Designing a minibinder against a putative PhzC/PhzF-type epimerase

How does a small helical protein grip a surface where oily side chains and charges lie side by side? Nonpolar groups gain from being covered, while charged groups give up water at a cost unless they find a partner. That is the problem at this loop-rich site on a putative PhzC/PhzF-type epimerase from Pentapetalae.

Here is the target: MAKKPVRYCVIDAFADSAFKGNPAAVCLLEEERDEEWLQAVAREFNISETCYLTRLSDESNAESIPRFRLRWFTPVAEVKICGHATLAASHFLFSYDLVKSDTIEFSTLSGILTAKRAPNTKLSDSSISQKGNAPDGFLIELDFPVVPITEYDGADEASTISKSLNGASVNEIHKTTIGDLIVVLPSGEAVVEVEPNFDEIQQCPGRGIIITGLAPTGSGFDFFSRFFCPKLGINEDPVCGSAHCALAPYWSKKLGKCDFIAYQASPRSGMLNLHLDEKNQRLLLRGKAIAVMEGNILV

And here is the starting binder: KLSLEEVEKIARAYGKSIFDDLNIDPGEVFIDLMEDYDFDDEQIEVLKKVFVKLFGEEEWDELYEEYKRR

Structure prediction before any mutation:
Amino acid sequence: MAKKPVRYCVIDAFADSAFKGNPAAVCLLEEERDEEWLQAVAREFNISETCYLTRLSDESNAESIPRFRLRWFTPVAEVKICGHATLAASHFLFSYDLVKSDTIEFSTLSGILTAKRAPNTKLSDSSISQKGNAPDGFLIELDFPVVPITEYDGADEASTISKSLNGASVNEIHKTTIGDLIVVLPSGEAVVEVEPNFDEIQQCPGRGIIITGLAPTGSGFDFFSRFFCPKLGINEDPVCGSAHCALAPYWSKKLGKCDFIAYQASPRSGMLNLHLDEKNQRLLLRGKAIAVMEGNILV
Amino acid sequence: KLSLEEVEKIARAYGKSIFDDLNIDPGEVFIDLMEDYDFDDEQIEVLKKVFVKLFGEEEWDELYEEYKRR
């Protein structure tokens, strides 16, 4: 009659401190639950994403990569994939020592996804790295396809887009194959300073508007971004991985490199470490995460 | 039975999630949604309004013709 409690954690993805980045709830299932239960729990959390892990591999089998079923739910529906919740789920498994490998495979509605504990490539500010010491934790690496930028049409709309951004100067406009506009501003400072008019953005073309600009000199970042998606019921996405799958090829061409540290300048803010694999047209998205809440679902 | 407000929120959630199966046009994602939920005509009109606002009416006409063929 009484069901075993379900362990959960709320984790801020793409954040190096609490209350930044993009939050997700991660629930560890000892056994599959029916869809009505999964949706009800997601509704109870009422955050952008709740995801559920069910182990598929033998815990004691050191020969195989750990495999989990991973499902993602908004408060209203199951979705096919969510990048920040995948990073959160990976953080949960790695940080609570639920896996032995540096690689996890997830079985999902979008097929097999892989998460890796990224090596500490080089310490940006420190030579004090000690053997076995990772004082800030680790990076989690996800592998996503590049999002192509399609031929720009709608040059007449630059003034409309500028108005929706409270008069911001617009240098370039691109469209992603998944329906977003990329609006390039003169600088990262301009990105930060935008005061978006969400009602006017509702009237612009595109699913959402990504704004971007070159990061300020000396900031430690390569470029800044923000993502406005009021048509989706979310005025500003705190950290958007898919936006960076489109932005990385753009900035690679502009800056002549394939490795970036990006800052999404939303109110919560977030940081993404990006590697563009030009050969395979893949983007390696790397981020930190911070556990904020943990507990048990008792029903 | 889902309310029309719930259908609208589901449509927006699917619109947000389109990123990650990158051979996908938006039409395929919304066809999958309609197949999964078996919406009635009023619910489909709400779905259409959301889709058209995000991706355009021509894209909707193409996806709906494909959905009806299935």
């Amino acid at each position: 009659m009484a069901k075993k409690p379900v362990r959960y954690c709320v984790i801020d993805a793409f954040a190096d401190s609490a209350f930044k980045g993009n939050p997700a709830a991660v629930c560890l299932l000892e056994e599959e639950r029916d869809e009505e239960w999964l949706q009800a729990v997601a509704r109870e959390f009422n955050i952008s994403e709740t995801c559920y892990l069910t182990r598929l591999s033998d815990e004691s089998n050191a020969e195989s990569i750990p495999r989990f079923r991973l499902r993602w739910f908004t408060p209203v529906a199951e979705v096919k994939i969510c990048g920040h919740a995948t990073l959160a789920a990976s953080h949960f498994l790695f940080s609570y020592d639920l896996v032995k490998s540096d690689t996890i495979e997830f079985s999902t509605l979008s097929g097999i996804l892989t998460a890796k504990r990224a090596p500490n490539t080089k310490l940006s500010d420190s030579s004090i790295s000690q053997k076995g010491n990772a004082p800030d934790g680790f990076l989690i690496e996800l592998d996503f396809p590049v999002v192509p930028i399609t031929e720009y049409d709608g040059a007449d709309e630059a003034s409309t887009i500028s108005k929706s951004l409270n008069g911001a100067s617009v240098n370039e406009i691109h469209k992603t194959t998944i329906g977003d506009l990329i609006v390039v501003l003169p600088s990262g400072e301009a990105v930060v300073e935008v005061e978006p008019n969400f009602d006017e953005i509702q009237q612009c073309p595109g699913r959402g508007i990504i704004i971007t600009g070159l990061a300020p000199t000396g900031s430690g970042f390569d470029f800044f971004s923000r993502f406005f998606c009021p048509k989706l019921g979310i005025n500003e996405d705190p950290v958007c991985g898919s936006a960076h799958c489109a932005l990385a090829p753009y900035w690679s061409k502009k800056l002549g490199k394939c490795d970036f540290i990006a800052y999404q300048a939303s109110p919560r803010s977030g940081m993404l470490n990006l590697h563009l694999d030009e050969k395979n047209q893949r983007l390696l998205l790397r981020g930190k995460a911070i556990a904020v809440m943990e507990g048990n679902i008792l029903v | 039975k889902l309310s029309l407000e719930e259908v609208e929120k589901i449509a927006r959630a699917y619109g947000k999630s389109i990123f990650d199966d990158l051979n996908i046009d938006p039409g395929e994602v919304f066809i999958d949604l309609m197949e999964d939920y078996d919406f009635d005509d009023e619910q489909i009109e709400v779905l259409k309004k959301v889709f058209v606002k995000l991706f355009g009416e021509e894209e909707w006409d193409e996806l709906y013709e494909e959905y009806k063929r299935r």

Every structure and every effect on binding comes from a computer model, and none is measured. Each candidate is built on the best design so far, the working design, and compared with it. The binder has 70 residues, so any higher residue number belongs to the target.

Candidate 1. We begin with Asp21→Phe, in a binder loop, where the aspartate only grazes the target's Ser110. Predicted binding is weaker, and the model cannot place the binder with confidence. So faint a contact explains little, though the position may have no room for a large ring.

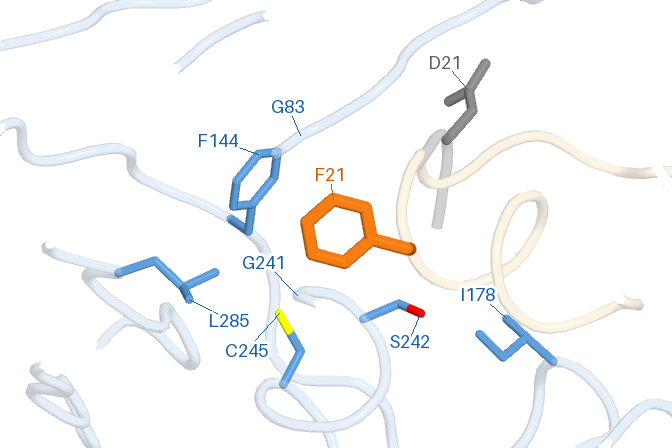
Asp21→Phe is laid onto the earlier pose near target Phe144, Ile178 and Ser242, with the old side chain gray, the new one orange and target residues blue. Here and below, any dashes link polar atoms that lie close in one sampled model; a bond that most other predictions lack is treated as absent in the text.

Candidate 2. Next come Ile10→Val, Ile18→Leu and Lys53→Arg. In the first helix, Ile10 rests on the target's Val76 and Ala77, and Ile18 on Ile178. In the third, Lys53 hydrogen-bonds to Gln202 and Lys231. The trio gives weaker predicted binding and an uncertain pose. Each replacement keeps the chemical class, so shape may matter, but we cannot say at which position.

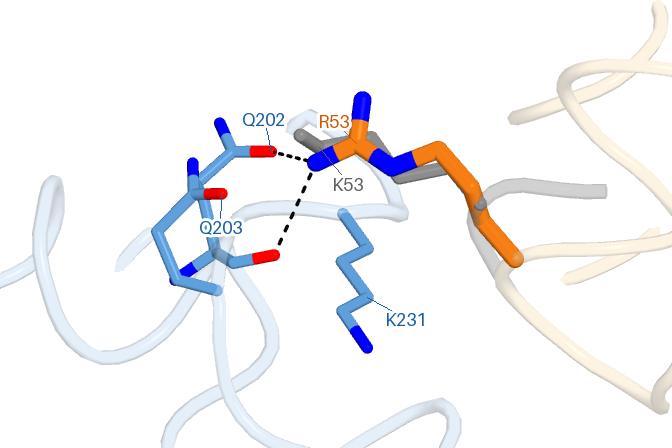
Lys53→Arg is shown with target Gln202, Gln203 and Lys231.

Candidate 3. Phe19→Leu changes a first-helix residue that lies against the target's Phe144, Val147, Ile178, Ser242 and Cys245. Binding is predicted to be weaker, with no reliable placement. Leucine perhaps fills less of this space than the ring does, while offering no polar interaction in return.

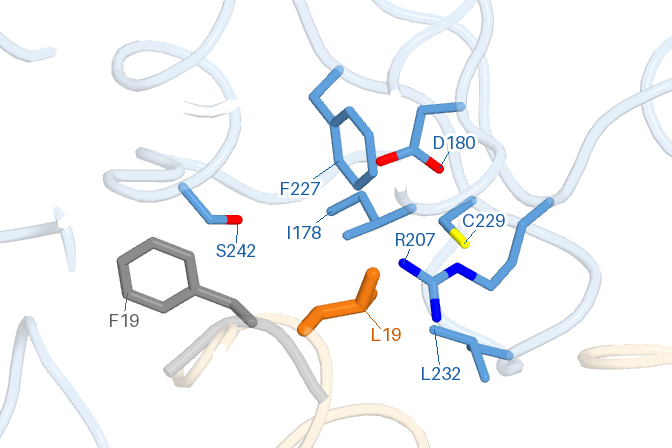
Phe19→Leu is shown with target Ile178, Arg207, Phe227 and Ser242.

Candidate 4. Now take Ile10→Glu with Ala13→Asn. Ile10 covers the target's Val76 and Ala77, and Ala13 touches Thr74. Predicted binding comes out weaker, and the pose is unresolved. Polar groups probably shed water here without adequate compensation, although either replacement could be responsible.

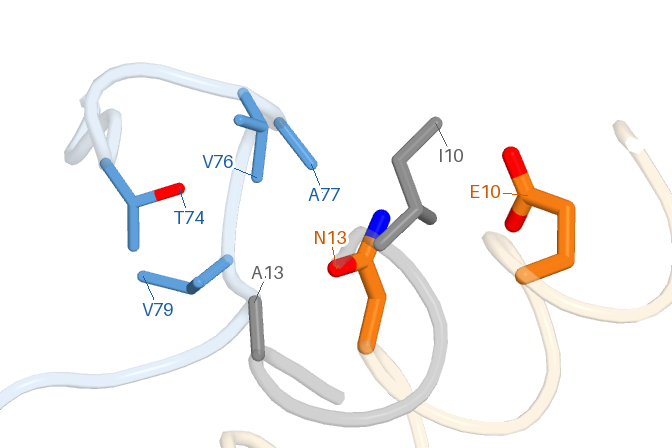
Ile10→Glu and Ala13→Asn are shown with target Thr74, Val76, Ala77 and Val79.

Candidate 5. This one combines Asp32→Asn, Lys53→Asn and Leu54→Glu. Asp32, in the second helix, forms a salt bridge with the target's Lys80. Lys53 bonds to Gln202 and Lys231, while Leu54 leans on Arg207, Lys231 and Leu232 and makes a backbone hydrogen bond with Arg207. The prediction is weaker binding, without a trustworthy pose. Giving up a charge pair, a long side chain and a nonpolar contact could each contribute. The working design is still the starting one.

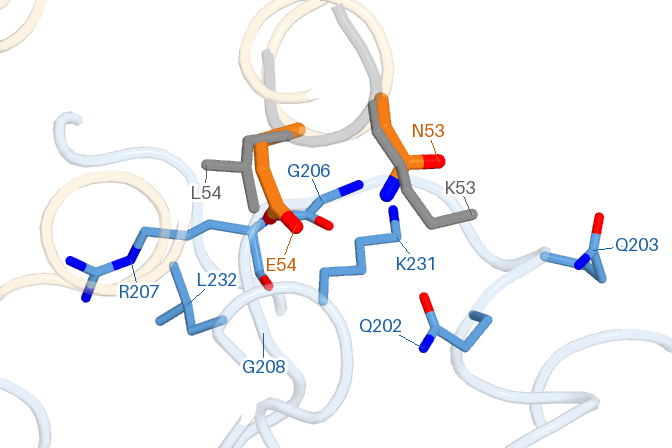
Leu54→Glu and Lys53→Asn are laid onto the earlier pose beside target Gln202, Arg207, Lys231 and Leu232.

Candidate 6. Consider Ser17→Ala, Phe19→Glu and Val29→Leu. Ser17 touches the target's Val79, Phe19 occupies its largely nonpolar niche, and Val29, in the second helix, has no consistent partner. Predicted binding is stronger, and all three replacements enter the working design. Ala17 stays on Val79, and Leu29 reaches Lys80. Glu19 forms a salt bridge with Arg207 and a backbone hydrogen bond to Ser242, despite sitting near the negative Asp237. Elsewhere, the binder's Asp20 meets Cys82, and Asp21 touches Ile81 and bonds to Ser110, while Arg12 loses its bond to the Lys231 backbone. The new charge pair is a plausible cause, but the credit belongs to the set.

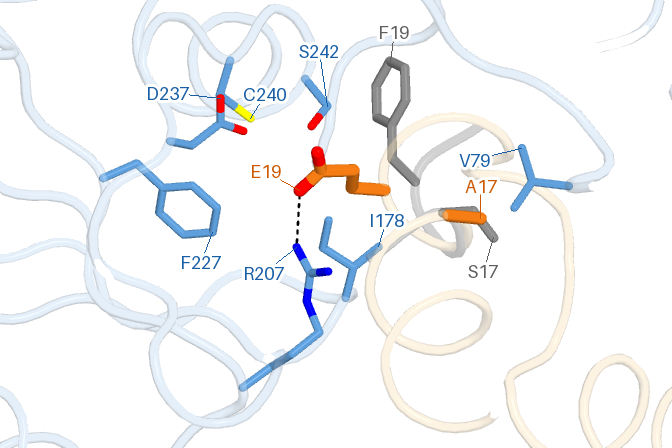
Phe19→Glu and Ser17→Ala are shown with target Val79, Arg207, Asp237 and Ser242.

Candidate 7. Here we have Lys9→Gln and Ile24→Gln. Lys9, in the first helix, lies on the target's Val76, and the loop residue Ile24 brushes Lys80. The model predicts stronger binding, so both are carried forward. Gln9 keeps the Val76 contact and Gln24 settles against Ile178, although Asp21 loses its bond to Ser110 and Lys53 lies less snugly against Gln202. The added contact may help, as may removing a positive charge near a site bearing lysines and arginine.

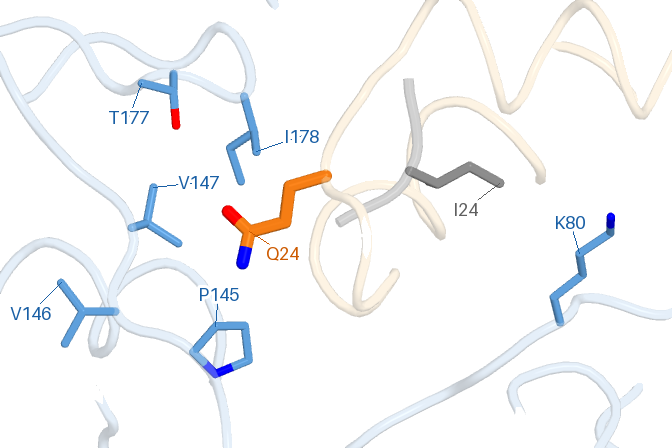
Ile24→Gln is shown with target Lys80, Val147, Thr177 and Ile178.

Candidate 8. Asn23→Gly alters a loop residue with no lasting target contact. Predicted binding weakens. Glycine makes no steady contact either, and the binder's Ile18 loses touch with Arg207. A more flexible loop might hold its neighbors less well.

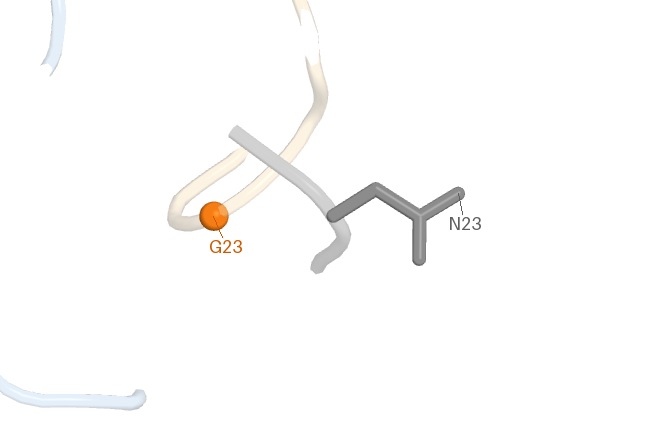
Asn23→Gly is shown with no target residue close enough to draw.

Candidate 9. The replacements are Ala17→Tyr, Gln24→Phe and Asp36→Gln. Ala17 sits on the target's Val79, Gln24 on Ile178, and Asp36, in the second helix, just reaches Lys80. Binding is predicted to be much weaker. Tyr17 contacts Lys80 instead of Val79, Phe24 remains on Ile178, and Gln36 has no steady partner. Ile18 leaves Arg207, and Glu19 is no longer close to Asp237. The added bulk may displace the first helix, but the lost negative charge could also matter.

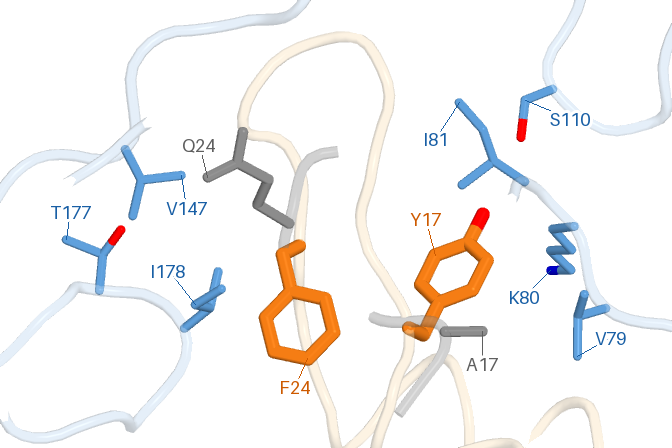
Ala17→Tyr and Gln24→Phe are shown with target Val79, Lys80, Ile81 and Ile178.

Candidate 10. Phe55→Asn changes a third-helix residue whose ring rests against the target's Arg207. The result is much weaker predicted binding, and no dependable pose. An aromatic face suits arginine's flat, charged group, and a short amide probably cannot substitute for it.

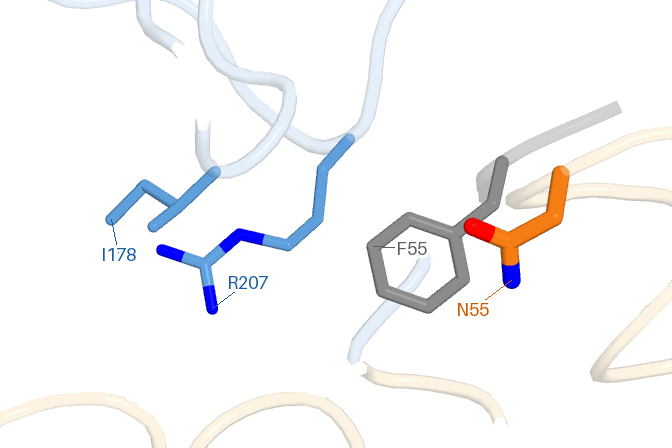
Phe55→Asn is shown with target Ile178 and Arg207.

Candidate 11. With Glu19→Leu, we replace the residue that pairs with the target's Arg207 and hydrogen-bonds to Ser242. Predicted binding is much weaker, and the binder's placement becomes uncertain. This single replacement supports a real role for the glutamate in the model. Leucine has now trailed both phenylalanine and glutamate, perhaps because it supplies neither a broad ring nor a charge.

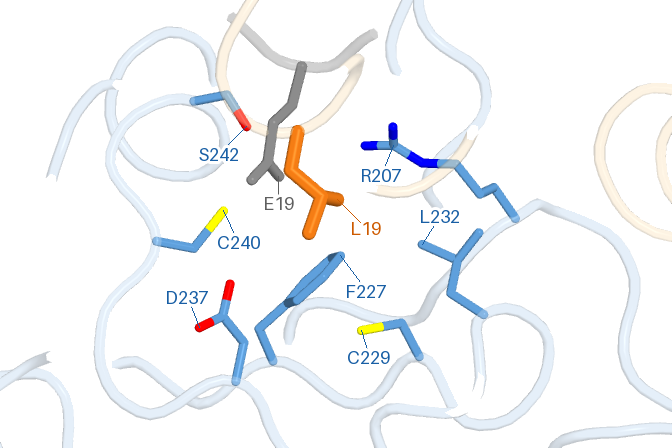
Glu19→Leu is shown with target Arg207, Phe227, Asp237 and Ser242.

Candidate 12. Phe55→Tyr returns us to the ring on the target's Arg207. This time predicted binding is stronger, and tyrosine joins the working design. It keeps the arginine contact and adds a hydrogen bond to the backbone of Ile178. The binder's Lys16 also gains contact with Cys229, while Ile18 parts from Arg207. Set beside the asparagine result, this suggests that a polar group helps when a ring is there to position it.

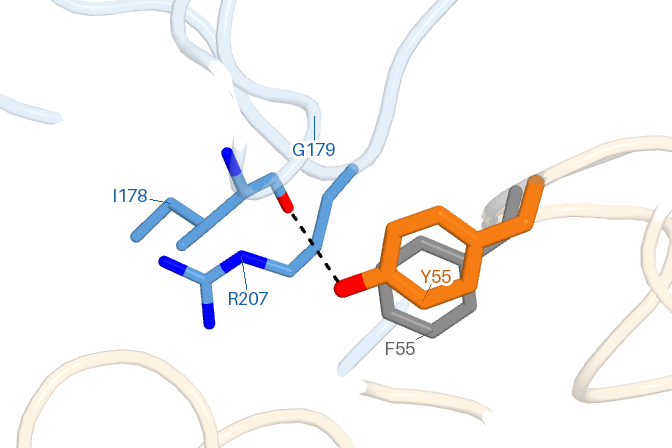
Phe55→Tyr is shown with target Ile178, Gly179 and Arg207.

Candidate 13. Now we try Arg12→Gln, Asp21→Met and Gln24→Met. Arg12, in the first helix, lies against the target's Leu232, Asp21 skims Ile81, and Gln24 touches Ile178. Together they give much weaker predicted binding. Gln12 keeps Leu232 and bonds to the Lys231 backbone, and Met21 lies along Lys80 and Ile81. Met24, however, loses Ile178, and Asp32 no longer nestles against Lys80. The losses may outweigh the gains, though the contacts hardly explain so large a drop.

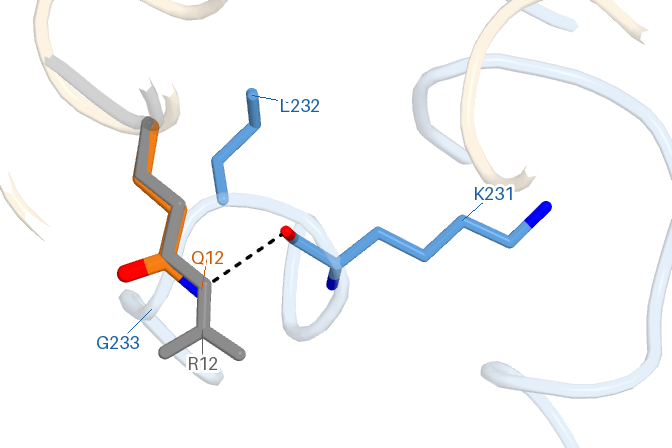
Arg12→Gln is shown with target Lys231, Leu232 and Gly233.

Candidate 14. Gln9→Ala comes with Asp32→Ser. Gln9 touches the target's Val76, and Asp32 lies against Lys80 in a salt bridge. Weaker binding is predicted, so neither is kept. Ala9 still touches Val76, while Ser32 offers Lys80 a neutral hydrogen bond. Losing the charge pair is a reasonable explanation, but its effect is not isolated.

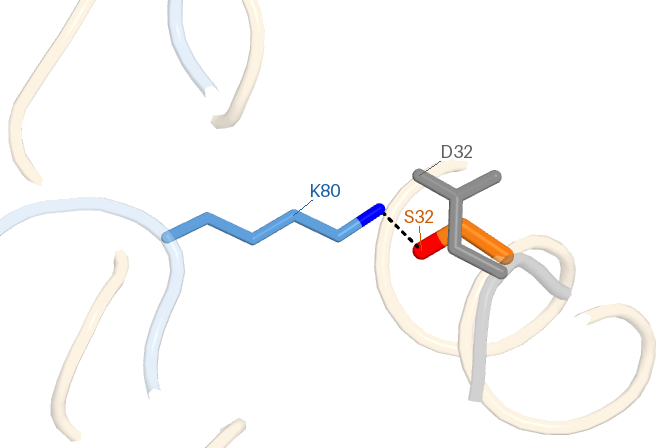
Asp32→Ser is shown with target Lys80.

The best design overall is candidate 12, carrying Lys9→Gln, Ser17→Ala, Phe19→Glu, Ile24→Gln, Val29→Leu and Phe55→Tyr. Its predicted binding is much stronger than at the start, and its interface is modelled with confidence.

Here is its sequence: KLSLEEVEQIARAYGKAIEDDLNQDPGELFIDLMEDYDFDDEQIEVLKKVFVKLYGEEEWDELYEEYKRR

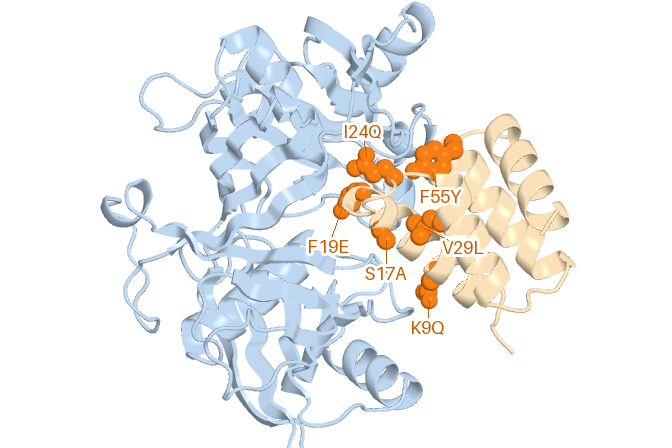
The final complex is shown with the target pale blue, the binder pale orange and side chains that differ from the start as orange spheres.

So what does this target want? The predictions most clearly favor satisfying its Arg207, with glutamate at binder position 19 for a salt bridge and tyrosine at 55 for an aromatic face and a bond to the Ile178 backbone. The binder's Gly15 and Lys16 add backbone bonds to that arginine, and Lys16 pairs with Asp237, though neither position is varied here.

Evidence from grouped replacements is less certain. It favors nonpolar Ile10, Ala17 and Ile18 against the target's Val76, Val79 and Ile178, and neutral glutamines at 9 and 24. It also favors Leu29 and acidic Asp32 beside Lys80, and Lys53 and Leu54 beside Lys231. The predictions argue against leucine at 19, asparagine at 55, glycine at 23 and phenylalanine at 21 and, more tentatively, against bulk at 17 or polar groups at 10 and 13.